A glutamine on a β-strand of the target sits among several binder side chains, and its backbone pairs with the binder's first strand. Nearby, a target helix offers a tyrosine, a lysine and small nonpolar residues. The target is a TonB C-terminal domain-containing protein from Flavobacteriaceae, and the binder is a 74-residue minibinder. All structures and binding effects here are predictions from modelled interfaces, not measurements.

Target: MNKKSVLQEVDTIINFTSVDASPTFNACKDIIDKEAKSNCFRTQLYKQVSVQLAKHRLVAKNPVDEMIQLEVIINSKGEIAIKKIESSSLIRENIIGLDSILNLSVKALPKIFPAIKRGIPVTTLYKLPIQIQVK

Starting binder: QFIAIQLGNGKVAIMRNGQPFLFVADDEDELEEELEEFEEEIEELEFEDEEEREEFREFVRWFRRRLRRRRRRR

Each mutant is compared with the parent, the best design so far. Mutations always refer to the binder.

## Mutant 1: positions 3 and 15

Ile3→Lys with Met15→Gln is predicted to weaken binding sharply. In the parent, Ile3 rests against target Leu58 and Val134, and Met15 against target Ser50 and Ala54. The mutant has no reliable pose, plausibly because polar groups suit these largely nonpolar patches poorly.

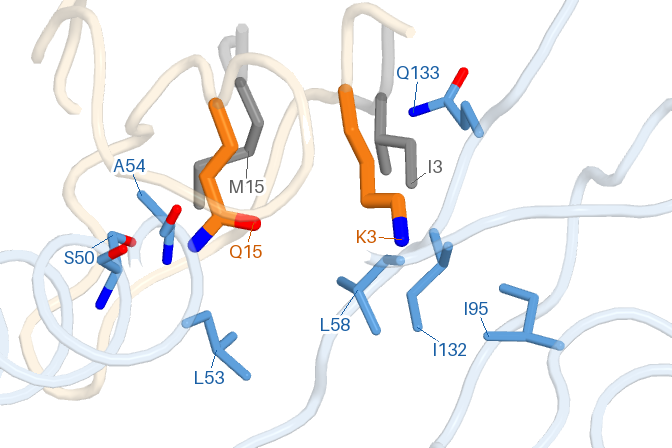
Ile3→Lys and Met15→Gln overlaid on the parent's pose near target Ser50, Ala54 and Leu58, with old side chains gray, new ones orange and target residues blue. Dashes in these pictures mark polar contacts in a single prediction; only those that persist from model to model count as bonds in the text.

## Mutant 2: positions 6 and 63

As I read the model, Gln6→Phe with Phe63→Thr is a large loss for binding. Gln6 pairs with the backbone of target Gln131 and hydrogen-bonds to target Gln133, the glutamine introduced above, which Phe63 also touches. Phenylalanine lacks a polar tip and threonine offers less surface, which may be why no convincing complex emerges.

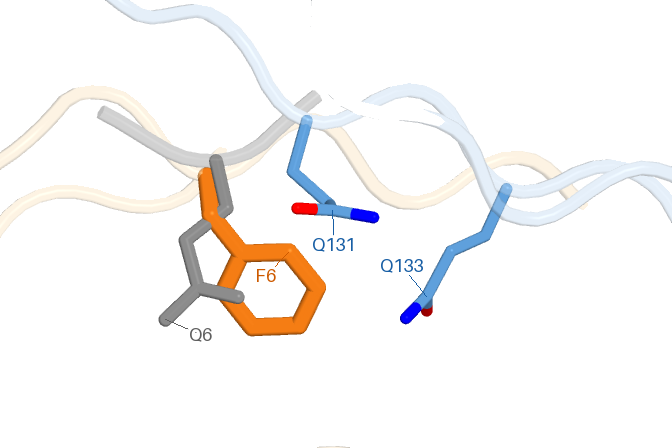
Gln6→Phe beside target Gln131 and Gln133.

## Mutant 3: positions 1, 24 and 32

With Gln1→Asn, Val24→Phe and Glu32→Asp, predicted binding improves. Residue 24, on the third strand, shifts from target Thr43 to Lys47, whose long aliphatic stem can suit an aromatic ring. Asn1 gives up contacts with target Ala60 and Val134, and residue 32 has no stable contact in either form. Credit cannot be divided, and all three mutations enter the parent.

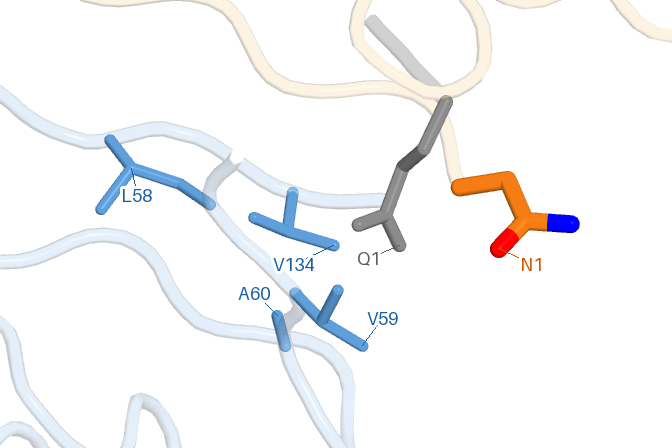
Gln1→Asn near target Leu58, Val59, Ala60 and Val134.

## Mutant 4: positions 17 and 24

Asn17→Arg with Phe24→Glu is computed to be unfavorable. Loop residue 17 loses a backbone hydrogen bond to target Arg57, and Glu24 only grazes target Lys47. Opposite charges yield no salt bridge here, suggesting that this lysine serves better as a packing surface.

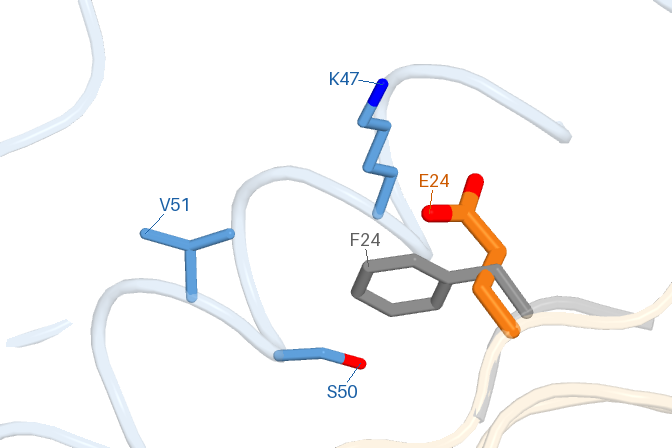
Phe24→Glu beside target Lys47, Ser50 and Val51.

## Mutant 5: positions 5 and 11

Introduced into the parent, Ile5→Trp and Lys11→Trp produce a large predicted loss. Ile5 touches target Leu58, while Trp5 also reaches Leu53, Leu98, Ile130 and Ile132. Trp11 turns glancing contacts with target Thr43, Tyr46 and Lys47 into firm ones. However, binder Arg66 loses its hydrogen bond to target Gln133, and Trp62 leaves target Val134. The added bulk may unsettle the fit.

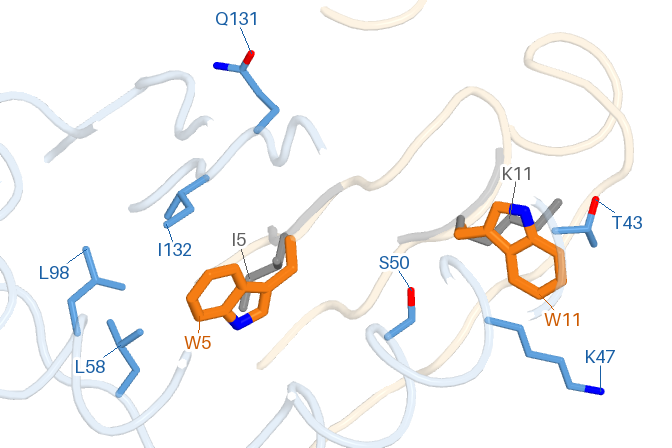
Ile5→Trp and Lys11→Trp among target Thr43, Lys47, Leu58, Leu98 and Ile132.

## Mutant 6: positions 17 and 22

According to the structural model, Asn17→Asp with Leu22→Pro decreases binding. Asp17 keeps only a faint contact with target Arg57. Leu22 covers target Val51 and Ala54, whereas Pro22 just brushes Ala54. Proline also lacks a backbone NH and may disturb the third strand.

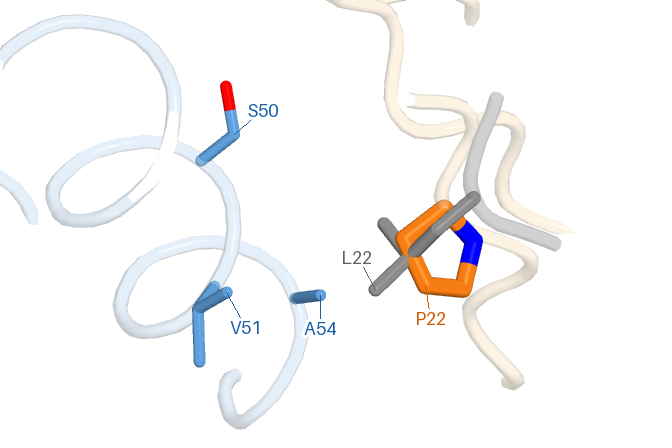
Leu22→Pro facing target Ser50, Val51 and Ala54.

## Mutant 7: positions 5 and 7

Ile5→Val with Leu7→Gln greatly weakens predicted binding. Ile5 leans on target Leu58, and Leu7 nestles between helix and strand, against target Tyr46, Val49, Ser50, Leu128 and Ile130. The mutant cannot be placed with confidence, perhaps because an amide is costly to bury in that mostly hydrophobic pocket.

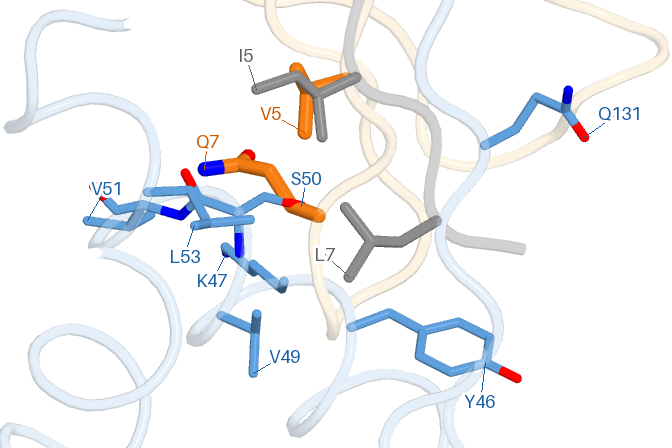
Leu7→Gln and Ile5→Val overlaid on the parent's pose near target Tyr46, Val49, Ser50 and Leu53.

## Mutant 8: positions 6, 22 and 66

I read Gln6→Ile, Leu22→Trp and Arg66→His as a major predicted loss. The parent pairs Gln6 with target Gln131 and lays Leu22 on target Val51 and Ala54. From the second helix, Arg66 forms a salt bridge with target Asp65 and a hydrogen bond with Gln133. No trustworthy pose remains. Histidine is shorter and mostly neutral, and tryptophan may crowd the target helix.

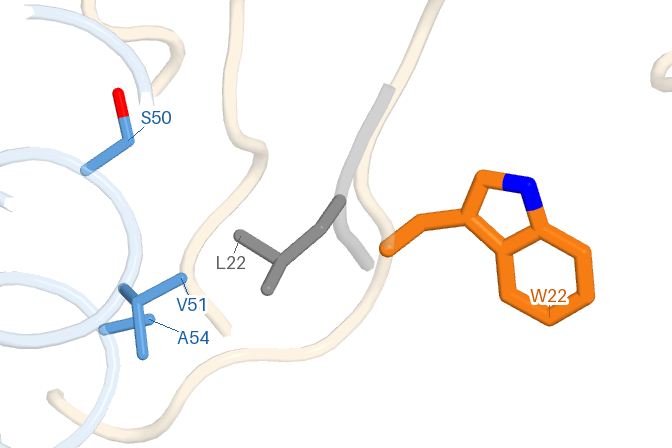
Leu22→Trp overlaid on the parent's pose beside target Ser50, Val51 and Ala54.

## Mutant 9: positions 11 and 29

For Lys11→Val with Asp29→Glu, modelled binding improves on the parent. Lys11 only skims the target helix, while Val11 settles against target Tyr46 and Lys47. Valine suits a strand and removes a positive charge near that lysine. It is the likelier contributor, since residue 29 has no lasting target contact, but it is not tested alone. Both mutations are carried forward.

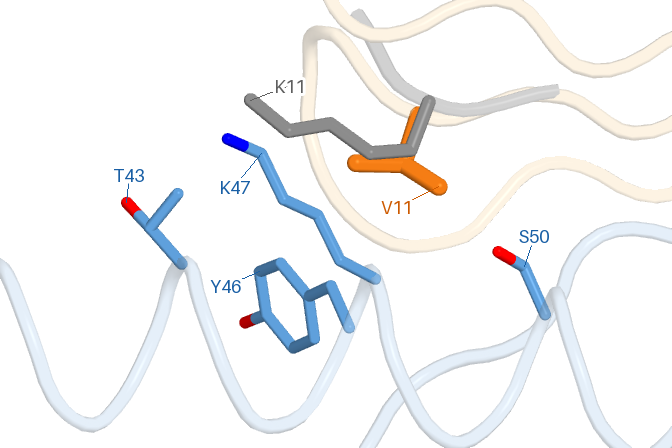
Lys11→Val beside target Thr43, Tyr46, Lys47 and Ser50.

## Mutant 10: positions 3 and 4

Ile3→Tyr with Ala4→Glu is predicted to be strongly unfavorable. Ile3 fits against target Leu58, Val59 and Val134, and Ala4 pairs with the backbone of target Gln133. The model finds no dependable pose, so a bulky ring next to a new charge may obstruct strand pairing.

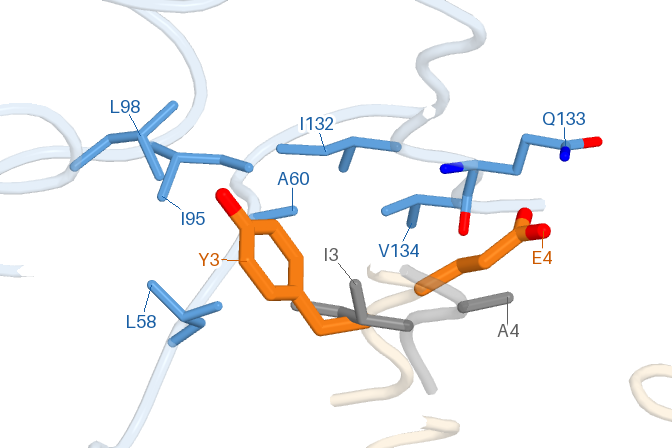
Ile3→Tyr and Ala4→Glu overlaid on the parent's pose near target Leu58, Gln133 and Val134.

## Mutant 11: positions 5 and 66

Placed in the parent, Ile5→Val and Arg66→Tyr produce a steep drop in computed binding. Val5 rests on target Ile132, where Ile5 makes only light contacts nearby. Tyr66 lies against target Gln133 but loses both the hydrogen bond to it and the salt bridge to Asp65. Packing appears a poor substitute for those polar links.

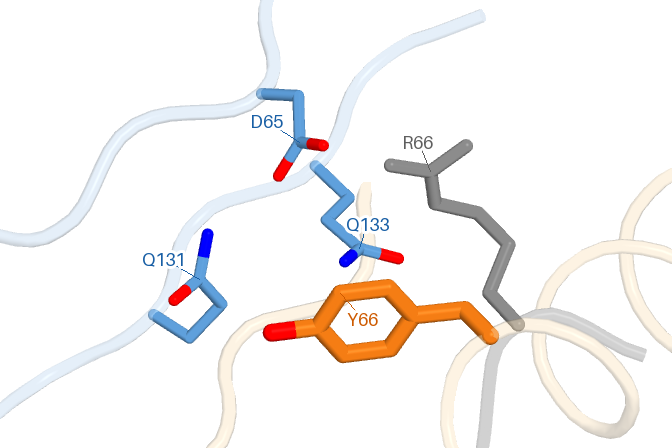
Arg66→Tyr near target Asp65, Gln131 and Gln133.

## Mutant 12: positions 8 and 63

In the model, Gly8→Asn with Phe63→Ile decreases binding greatly. Asn8 presses on target Tyr46, which the loop glycine only grazes, but Ile63 loses the ring's contact with target Gln133. Binder Val11 and Met15 also slip off target Lys47 and Ala54, respectively. Either a less flexible loop or the missing ring could be responsible.

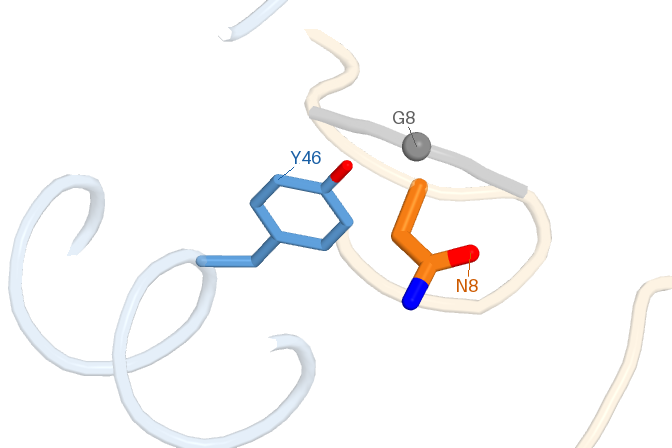
Gly8→Asn beside target Tyr46.

## Mutant 13: positions 4 and 58

Ala4→Ile with Glu58→Arg weakens predicted binding. Ile4 preserves the backbone pairing with target Gln133. Binder Glu58, on the second helix, forms a salt bridge with target Lys135, and reversing its charge removes that link, the more evident explanation.

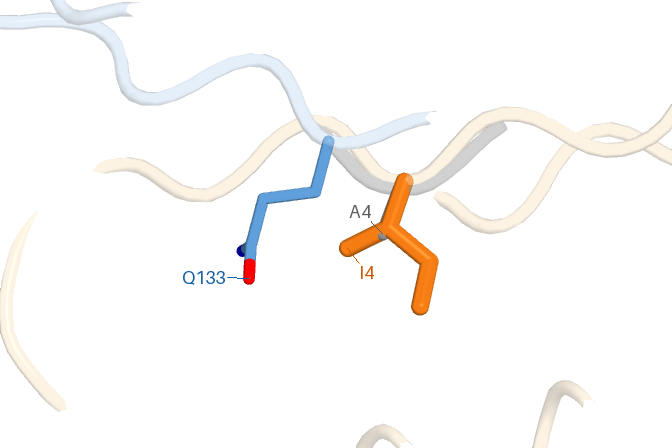
Ala4→Ile beside target Gln133.

## Mutant 14: positions 5, 6 and 24

Judging by the model, Ile5→Leu, Gln6→His and Phe24→Met amount to a loss. Leu5 engages target Ile130 and Ile132, His6 keeps the pairing with target Gln131, and Met24 touches target Val51 as well as Lys47. Yet binder Leu7 loses target Ser50 and Leu128, and Met15 loses Ala54, which may outweigh the gains.

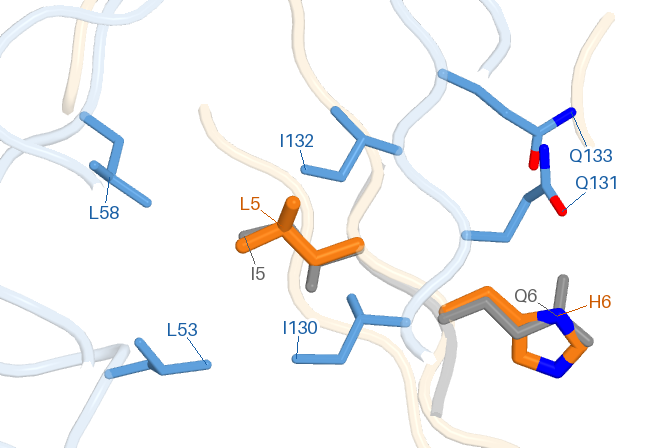
Ile5→Leu and Gln6→His near target Ile130, Gln131, Ile132 and Gln133.

## Mutant 15: positions 17, 24 and 58

With Asn17→His, Phe24→Ile and Glu58→Ser, computed binding deteriorates. Residue 17 stays at the fringe of target Arg57, and Ile24 still meets target Lys47. Ser58 trades the salt bridge to target Lys135 for a hydrogen bond, probably a weaker link. Binder Val11 and Leu22 also lose target Lys47 and Ala54, respectively.

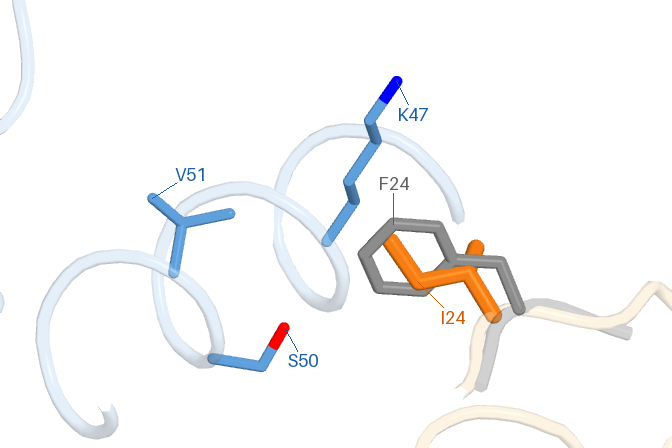
Phe24→Ile beside target Lys47, Ser50 and Val51.

## Mutant 16: positions 17 and 74

Asn17→Gly with Arg74→Gln is predicted to be favorable. Residue 17 skims target Arg57 before and after, and the terminal residue has no stable target contact, so contacts do not explain the gain. Glycine may simply ease the loop's turn. Both mutations join the parent.

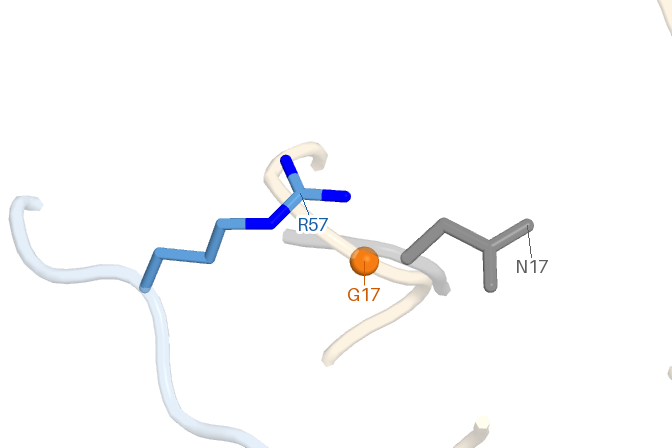
Asn17→Gly near target Arg57.

## Mutant 17: positions 4 and 62

Added to the parent, Ala4→His and Trp62→Glu produce a large loss in predicted binding. His4 keeps the backbone pairing with target Gln133 and adds packing and a hydrogen bond there. Glu62 gains a salt bridge to target Lys135 but gives up the tryptophan's broad cover of Gln133, Val134 and Lys135. Binder Phe63 also leaves Gln133, suggesting that the new polar links cannot replace the aromatic packing.

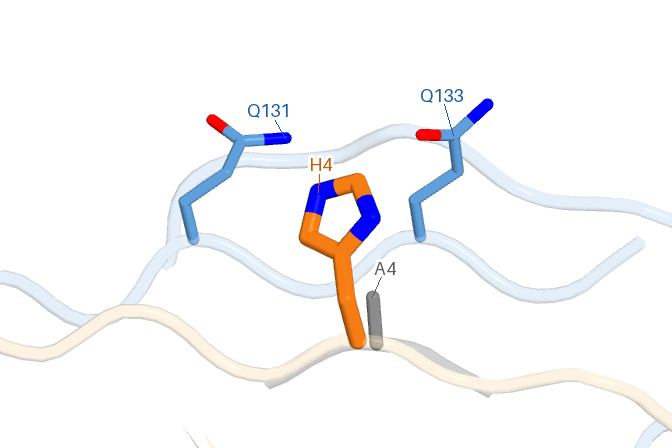
Ala4→His beside target Gln131 and Gln133.

## What this target wants

The best design is mutant 16, which carries Gln1→Asn, Lys11→Val, Asn17→Gly, Val24→Phe, Asp29→Glu, Glu32→Asp and Arg74→Gln. Its interface is modelled with confidence, and its predicted binding is far better than that of the starting binder.

Final binder: NFIAIQLGNGVVAIMRGGQPFLFFADDEEELDEELEEFEEEIEELEFEDEEEREEFREFVRWFRRRLRRRRRRQ

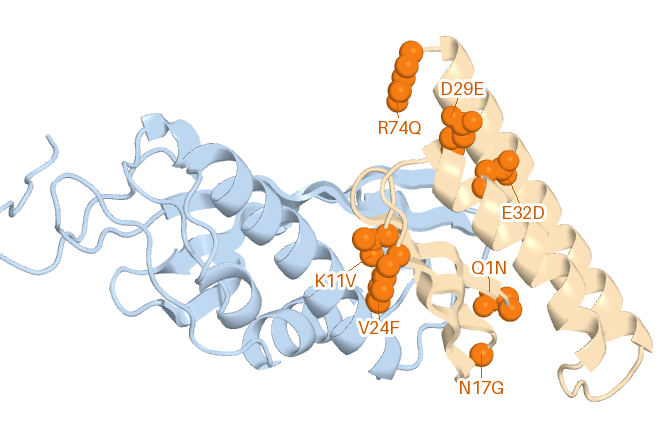
The final complex, with the target pale blue, the binder pale orange and side chains that differ from the start as orange spheres.

Because mutations come in groups, each single-position preference is an inference. The predictions favor a first strand that pairs with target Gln133 and Gln131 through binder Ala4 and Gln6. Aliphatic side chains anchor it, with Ile3 against target Leu58, Val59 and Val134, and Leu7 in the pocket by Tyr46 and Leu128. Every mutant that replaces Ile5 fares worse.

Along the target helix, the predictions favor nonpolar binder residues: compact Val11 and aromatic Phe24 at Lys47, with Met15, Pro20 and Leu22 around Ala54. Glycine appears to suit loop position 17. On the binder's second helix, they favor the rings of Phe59, Trp62 and Phe63 over target residues 133 to 135, with Arg66 reaching target Asp65 and Glu58 complementing target Lys135.

They disfavor polar groups at the hydrophobic anchors, extra bulk or proline in the contacting strands, and removal of the aromatic cover or those salt bridges, even when new contacts appear in exchange.